A binder for this site on the Holliday junction resolvase of Acidithiobacillus has to cover greasy side chains while satisfying the charged and polar groups around them. Burying hydrocarbon is favorable, but stripping water from a polar group is costly unless the binder supplies a new partner.

Target sequence: MSGRRSRNKGSRAERELFGLLADRLGQVVTRNLSQTRDAGCDSLSVPGFAIECKRVETTFQNAWMRQAVEATHSGHEIPVVFYRQSHHPWRAAFRCSDLLNHQAYTGLAHLDLDDAATFMRERVAPC

Starting minibinder: MAEIDLSKIKSATTLRIYLKVLKENGVDEPPANEKLKLIIDGKEYIMTPKEAYDILKKAYEKKIQ

Here is the predicted structure of the unmutated complex.
Amino acid sequence: MSGRRSRNKGSRAERELFGLLADRLGQVVTRNLSQTRDAGCDSLSVPGFAIECKRVETTFQNAWMRQAVEATHSGHEIPVVFYRQSHHPWRAAFRCSDLLNHQAYTGLAHLDLDDAATFMRERVAPC
Amino acid sequence: MAEIDLSKIKSATTLRIYLKVLKENGVDEPPANEKLKLIIDGKEYIMTPKEAYDILKKAYEKKIQ
């Protein structure tokens, strides 16, 4: 369902998600202000990741990951789809191929918010 | 070939995620013999997904002690 109500719900969900991620990552997570239908994802402020945010009434749909992949412009960012269904906590979907960096691994890994944030934090932290 | 550097894994959570991905992608299913590389203390080891799973599981168990 699209429309003004749907966009407002999505915008509020996005702010909620970014706050939760910022708390866990120890960095500010900001909206991608250059976002257009041709230009990108909801946030690129976490290095190495292209973040999509979905606030939905349905179960996860594979089309959301395909959209996130198309929203990565450089091909170097890992697309991640954070999604929340009504009455359920935030979840994050990653491609298994991105988690193990090899196309032989297929499908999606669905993580809770804390696990996703931990993985992302380890990837952005200096070694 | 997939590559996992154990020195870059800082939490039990990341090990659990890798174990999840390996299990779901057929540690025991065709083509289960797709090799991957583990880097342990700067040395590279090429092994089967099953062998990698067992090593990562031991590393996970040690971290949650």

All structures here are computed, and every change in binding is a prediction, not a measurement. Residues numbered above 90 are the target's, and the rest are the binder's. Each mutant is compared with the parent, the best design so far.

The first mutant changes Ser11 to Pro and Leu22 to Arg. Ser11 hydrogen-bonds to the target's Glu122, while Leu22 rests against Leu100 and Tyr105. Predicted binding deteriorates sharply, and the parent stays. The mutant cannot be placed reliably on the target. Proline has neither a hydroxyl nor a backbone NH to donate, and arginine brings charge to a greasy patch, so either could be responsible.

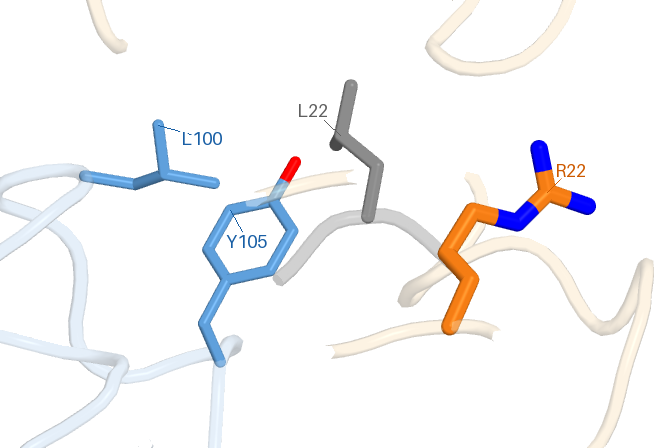
Leu22 to Arg, overlaid on the parent's pose near Leu100 and Tyr105, with the old side chain gray, the new one orange and target residues blue. Dashes in these pictures mark polar contacts in a single prediction; some don't hold up in repeat predictions, and the text doesn't count them.

The next mutant changes Ala2 to Asp and Ile4 to Leu, where the old residues touch the target's His102 and Leu100, respectively. Given these edits, the model would expect greatly diminished binding, and neither is kept. No dependable pose emerges. A carboxylate may be costly to bury here, or leucine's different branching may disturb the binder's first strand.

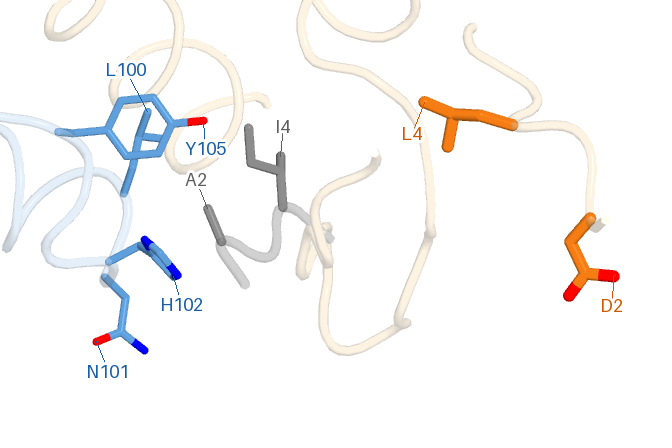
Ala2 to Asp and Ile4 to Leu, overlaid on the parent's pose near Leu100 and His102.

Tyr18 to Glu is paired with Glu34 to Lys. The tyrosine lies against the target's Leu100, and the glutamate grazes His102 and Ala104. In this mutant, predicted recognition is far poorer, so the parent stands. The pose is too uncertain to interpret, though replacing a ring with a charge plausibly leaves Leu100 poorly covered.

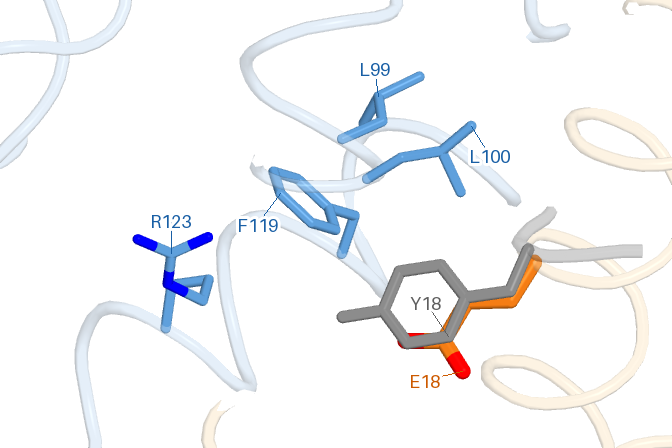
Tyr18 to Glu, with Leu99, Leu100, Phe119 and Arg123.

Ala2 to Ser comes with Leu36 to Ile. Ala2 contacts the target's His102, and Leu36, in the second strand, only brushes Tyr105. By the calculation, the pair appears to compromise binding severely and is dropped. Again there is no trustworthy pose. Serine, like aspartate, makes position 2 more polar, but the strand edit could matter as much.

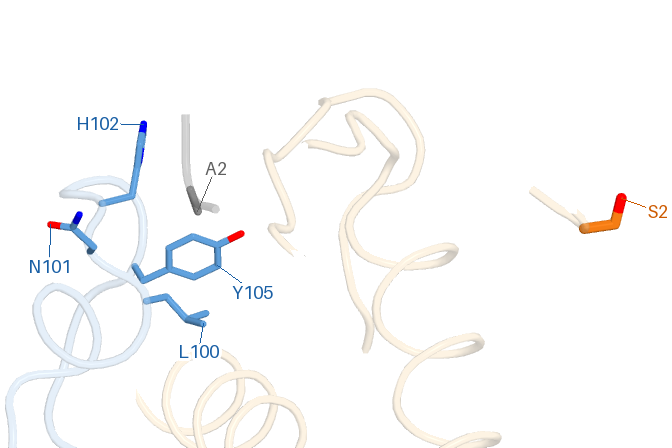
Ala2 to Ser, overlaid on the parent's pose near His102 and Tyr105.

Met1 to Tyr and Tyr18 to Arg alter a residue whose backbone hydrogen-bonds to the target's His102 and the ring beside Leu100. Predicted binding deteriorates, and the parent is retained. Tyr1 finds no lasting partner. Arg18 still touches Leu100 and bonds to the backbone of Leu99, but its charge sits near Arg123, which probably repels it. Both charges have now fared worse than tyrosine at position 18, though neither was tried alone.

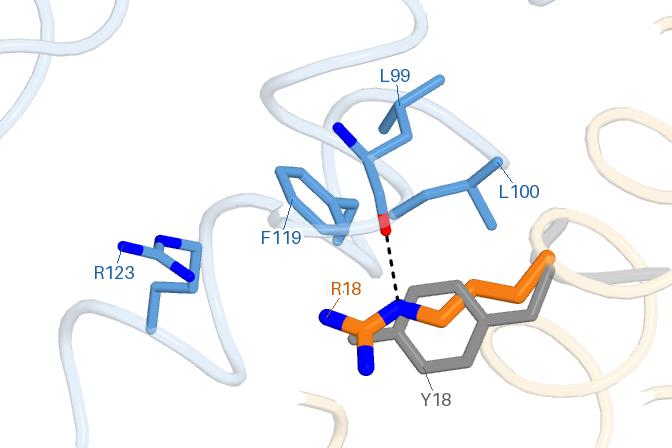
Tyr18 to Arg, with Leu99, Leu100 and Arg123.

The next edits are Thr14 to Trp and Glu61 to Asp. Thr14, in the first helix, hydrogen-bonds to the target's Glu122, whereas Glu61, in the second, has no persistent contact. The model expects improved binding, and this mutant becomes the parent.

Trp14 keeps a hydrogen bond to Glu122 and adds contact with Phe119. An indole suits such a boundary, offering a broad nonpolar face and an NH donor. Elsewhere, Lys10 and the Ser11 backbone release Glu122, while Lys20 bonds to the His110 backbone and Glu24 reaches Cys96. Tryptophan is the likelier cause, since Asp61 remains off the interface.

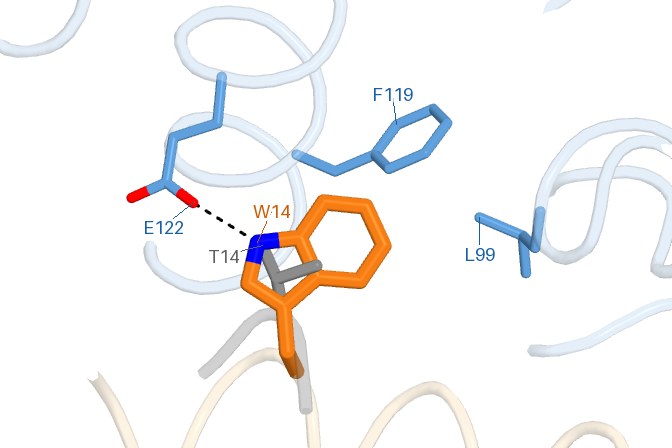
Thr14 to Trp, with Leu99, Phe119 and Glu122.

Ala2 to Ile is combined with Glu29 to Ser. In this parent, Ala2 touches the target's His102 and Tyr105, while Glu29 has no regular partner. Predicted recognition is better, and both edits are carried forward. Ile2 extends to Leu100 as well, although Ile4 loses that contact, and Asn25 gains a further hydrogen bond to Thr106. A larger hydrocarbon probably fills this corner better, but Ser29 could contribute indirectly.

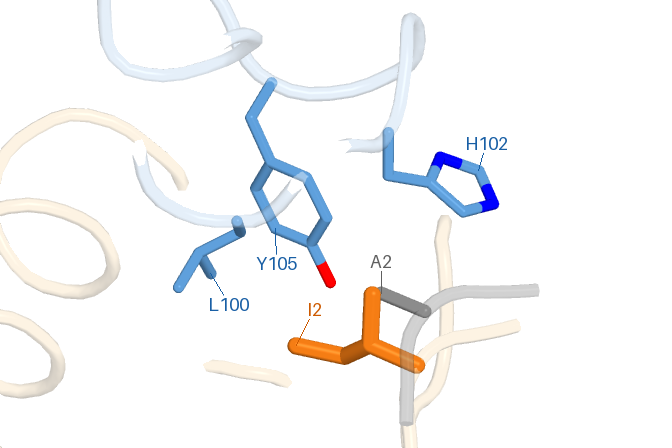
Ala2 to Ile, with Leu100, His102 and Tyr105.

Trp14 to Thr, accompanied by Ala59 to Ser, replaces the indole that touches the target's Phe119 and bonds to Glu122. Ala59 lies off the interface. The pair is computed to compromise binding heavily and is discarded. Thr14 still bonds to Glu122, as does Ser11, but the Phe119 contact disappears, along with the Lys20 bond to His110. Bonding to Glu122 apparently cannot replace the ring's bulk.

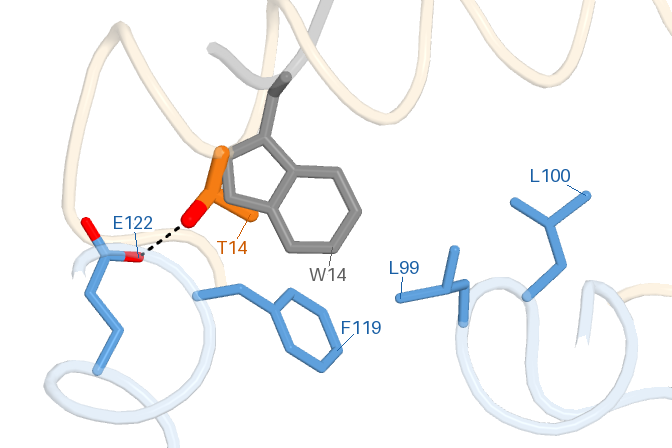
Trp14 to Thr, with Leu99, Phe119 and Glu122.

Trp14 to Thr is next paired with Lys23 to Glu. The tryptophan spans Phe119 and Glu122, while the lysine has no stable hold on the target. Predicted binding deteriorates steeply, leaving the parent in place. Neither new residue engages the target consistently, and Asn25 loses a bond to Thr106. A similar drop with a different companion edit points toward the missing tryptophan.

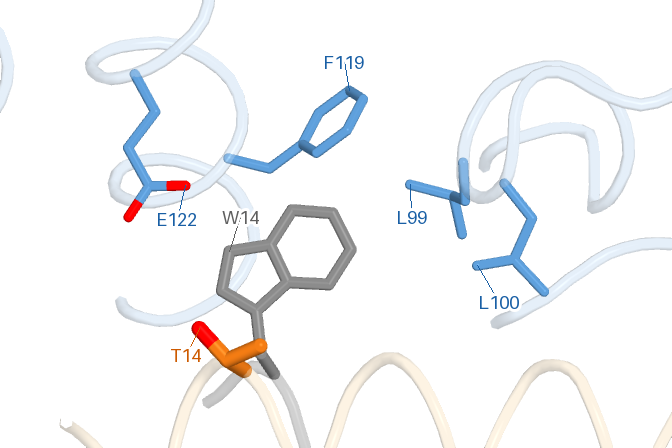
Trp14 to Thr, with Leu100, Phe119 and Glu122.

Lys10 to Trp and Ile17 to Val change a loop residue that no longer holds the target and a helix residue nestled among Leu99, Leu111 and Phe119. The model would expect much diminished binding, and the parent stays. No reliable complex is obtained. Valine, a carbon shorter, may leave a cavity, although the bulky Trp10 could also disrupt the loop.

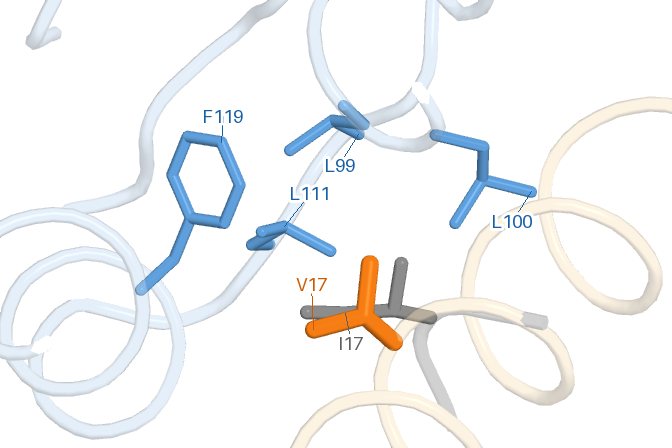
Ile17 to Val, with Leu99, Leu111 and Phe119.

Another mutant joins Trp14 to Thr with Asn25 to Glu. Trp14 contacts the target's Phe119 and Glu122. Asn25, just past the first helix, lies against Tyr105 and Thr106, bonding to the latter's backbone and side chain. Predicted recognition is far poorer, and neither edit survives. Thr14 holds only Glu122, while Glu25 turns to Cys96 and the Gly107 backbone. Since Thr14 already accompanies large losses, this says little about glutamate itself.

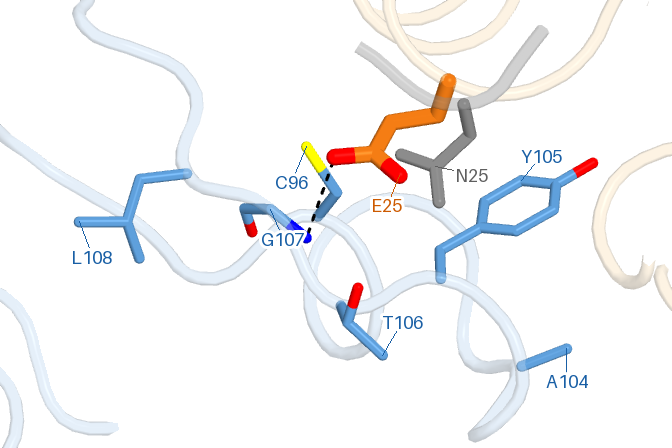
Asn25 to Glu, with Cys96, Tyr105, Thr106 and Gly107.

Met1 to Glu comes with Glu34 to Asp. Met1 now only skims the target's His102, while Glu34 contacts His102, Ala104 and Tyr105. In the calculation, these edits appear to boost binding, giving a new parent. Glu1 bonds to His102 through its backbone, Asp34 withdraws from the target, and Ile2 gains Ala104. Pulling a carboxylate back may let the binder's amino terminus settle, but a backbone bond does not explain a preference for glutamate.

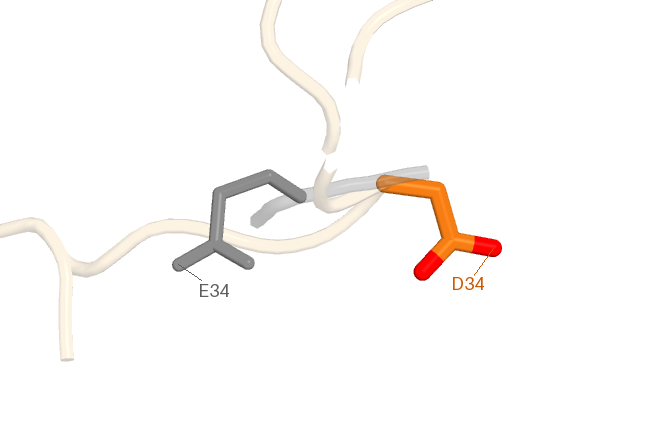
Glu34 to Asp, with the old binder overlaid on the new pose and no target residue near enough to draw.

Ile17 to Leu and Leu22 to Phe are both nonpolar exchanges. Ile17 touches the target's Leu99 and Leu111, and Leu22 lightly meets Tyr105. Predicted binding deteriorates greatly, so the parent is kept. Leu17 has the same partners and Phe22 reaches Leu100 and Tyr105, but Glu1 loses His102 and Ile2 loses Ala104. The larger ring may displace the terminus, or leucine may fit less snugly.

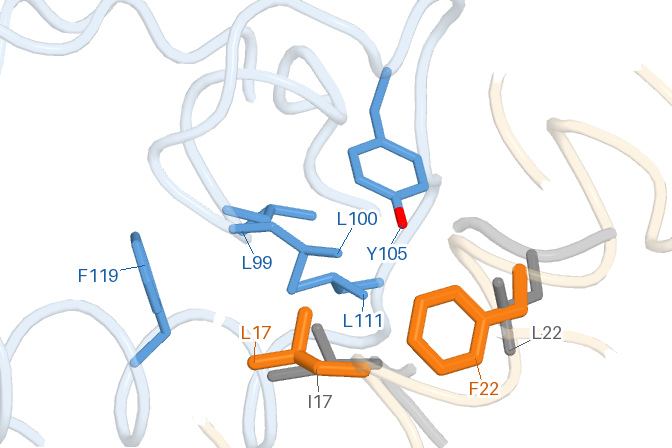
Ile17 to Leu and Leu22 to Phe, with Leu99, Leu100, Tyr105 and Leu111.

Val21 to Ala is combined with Asn25 to Asp. Val21 sits among the target's Cys96, Leu99, Leu100 and Tyr105, while Asn25 bonds to Thr106. The model expects strongly diminished binding, and both edits are set aside. The binder shifts, Ala21 falls short of Tyr105, and Asp25 disengages. Alanine probably underfills the hollow, and aspartate, though shaped like asparagine, lacks its amide donor.

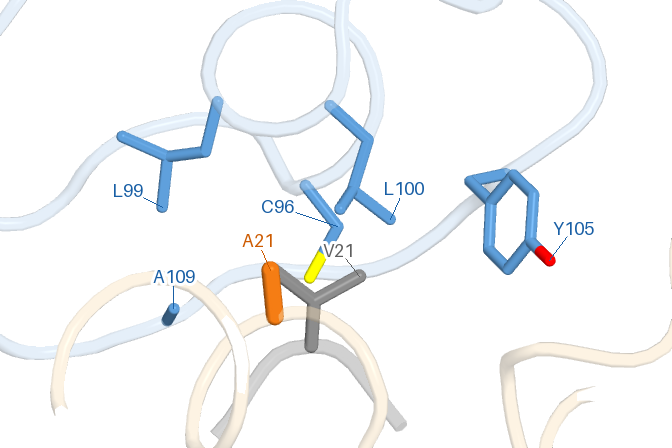
Val21 to Ala, with Cys96, Leu99, Leu100 and Tyr105.

Arg16 to Lys and Asn25 to His alter the salt bridge to the target's Asp115 and the contact with Tyr105 and Thr106. Predicted recognition is much poorer, and the parent remains. Lys16 preserves the bridge, and His25 keeps the backbone bond to Thr106 but not the side-chain bond. Glu24 also loses Gly107. These modest changes do not fully explain so large a drop.

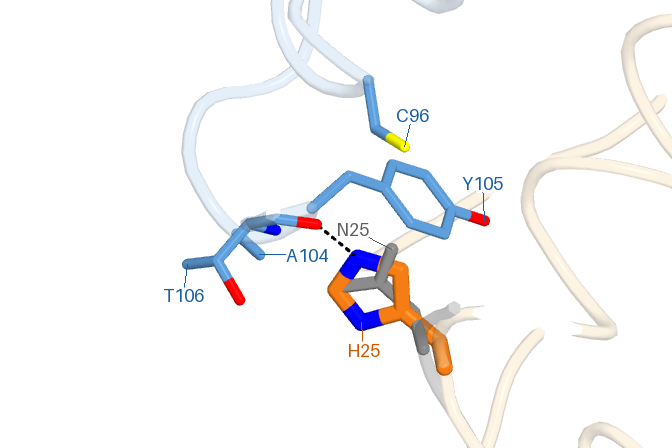
Asn25 to His, with Ala104, Tyr105 and Thr106.

Lys20 to His is paired with Asn33 to Tyr. Lys20 lies along the target's His110 and bonds to its backbone, while Asn33 has no settled contact. The pair appears neutral for computed binding and is not adopted. His20 moves to Leu111 and Tyr33 meets Ala104, so new packing may offset the lost bond.

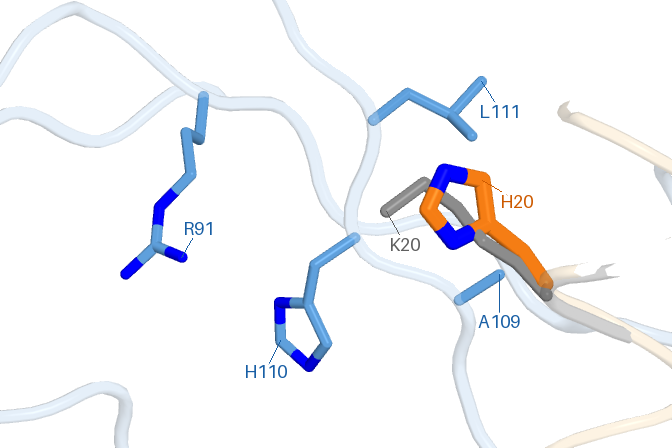
Lys20 to His, with Ala109, His110 and Leu111.

Ile2 to Val and Asn25 to Met change the residue touching the target's His102, Ala104 and Tyr105 and the one bonded to Thr106. Predicted binding deteriorates substantially, and the parent stands. Val2 touches only Leu100, Met25 only Tyr105, and Val21 loses Tyr105. Shorter reach and the missing amide plausibly both loosen the grip on this target loop.

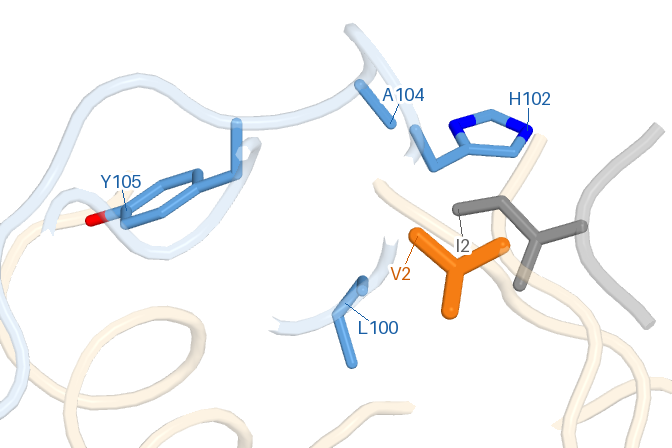
Ile2 to Val, with Leu100, His102, Ala104 and Tyr105.

The best design overall carries Met1 to Glu, Ala2 to Ile, Thr14 to Trp, Glu29 to Ser, Glu34 to Asp and Glu61 to Asp. Its interface is modelled with confidence, and it is predicted to bind far better than the starting design.

Final sequence: EIEIDLSKIKSATWLRIYLKVLKENGVDSPPANDKLKLIIDGKEYIMTPKEAYDILKKAYDKKIQ

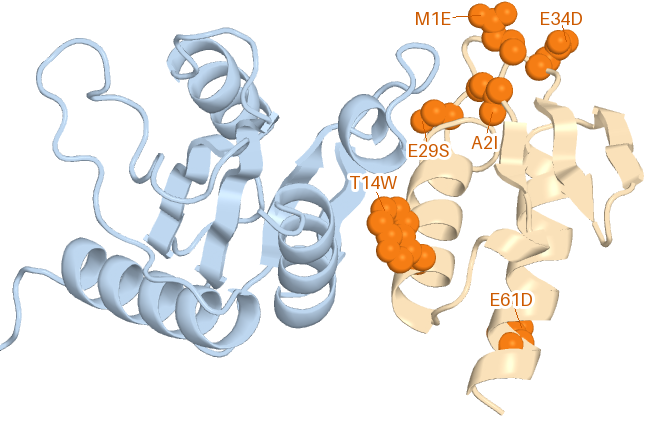
The final complex, with the target pale blue, the binder pale orange and side chains that differ from the start as orange spheres.

The predictions favor a helix with a closely fitted nonpolar face: Ile17 against the target's Leu99 and Leu111, Tyr18 over Leu100, and Val21 between Cys96 and Tyr105. The best-supported preference is Trp14, which covers Phe119 while bonding to Glu122. Around this core, Thr13 and Arg16 engage Asp115, and Lys20 meets His110, though that contact seems negotiable. The target's loop from His102 to Thr106 is best served by a sizeable hydrocarbon at binder position 2 and a compact amide, Asn25, able to bond to Thr106.

The predictions discourage shrinking positions 14, 17 or 21, putting charge at 18 or 22, making position 2 polar, and replacing Asn25. Because the edits came in pairs, each of these preferences remains an inference.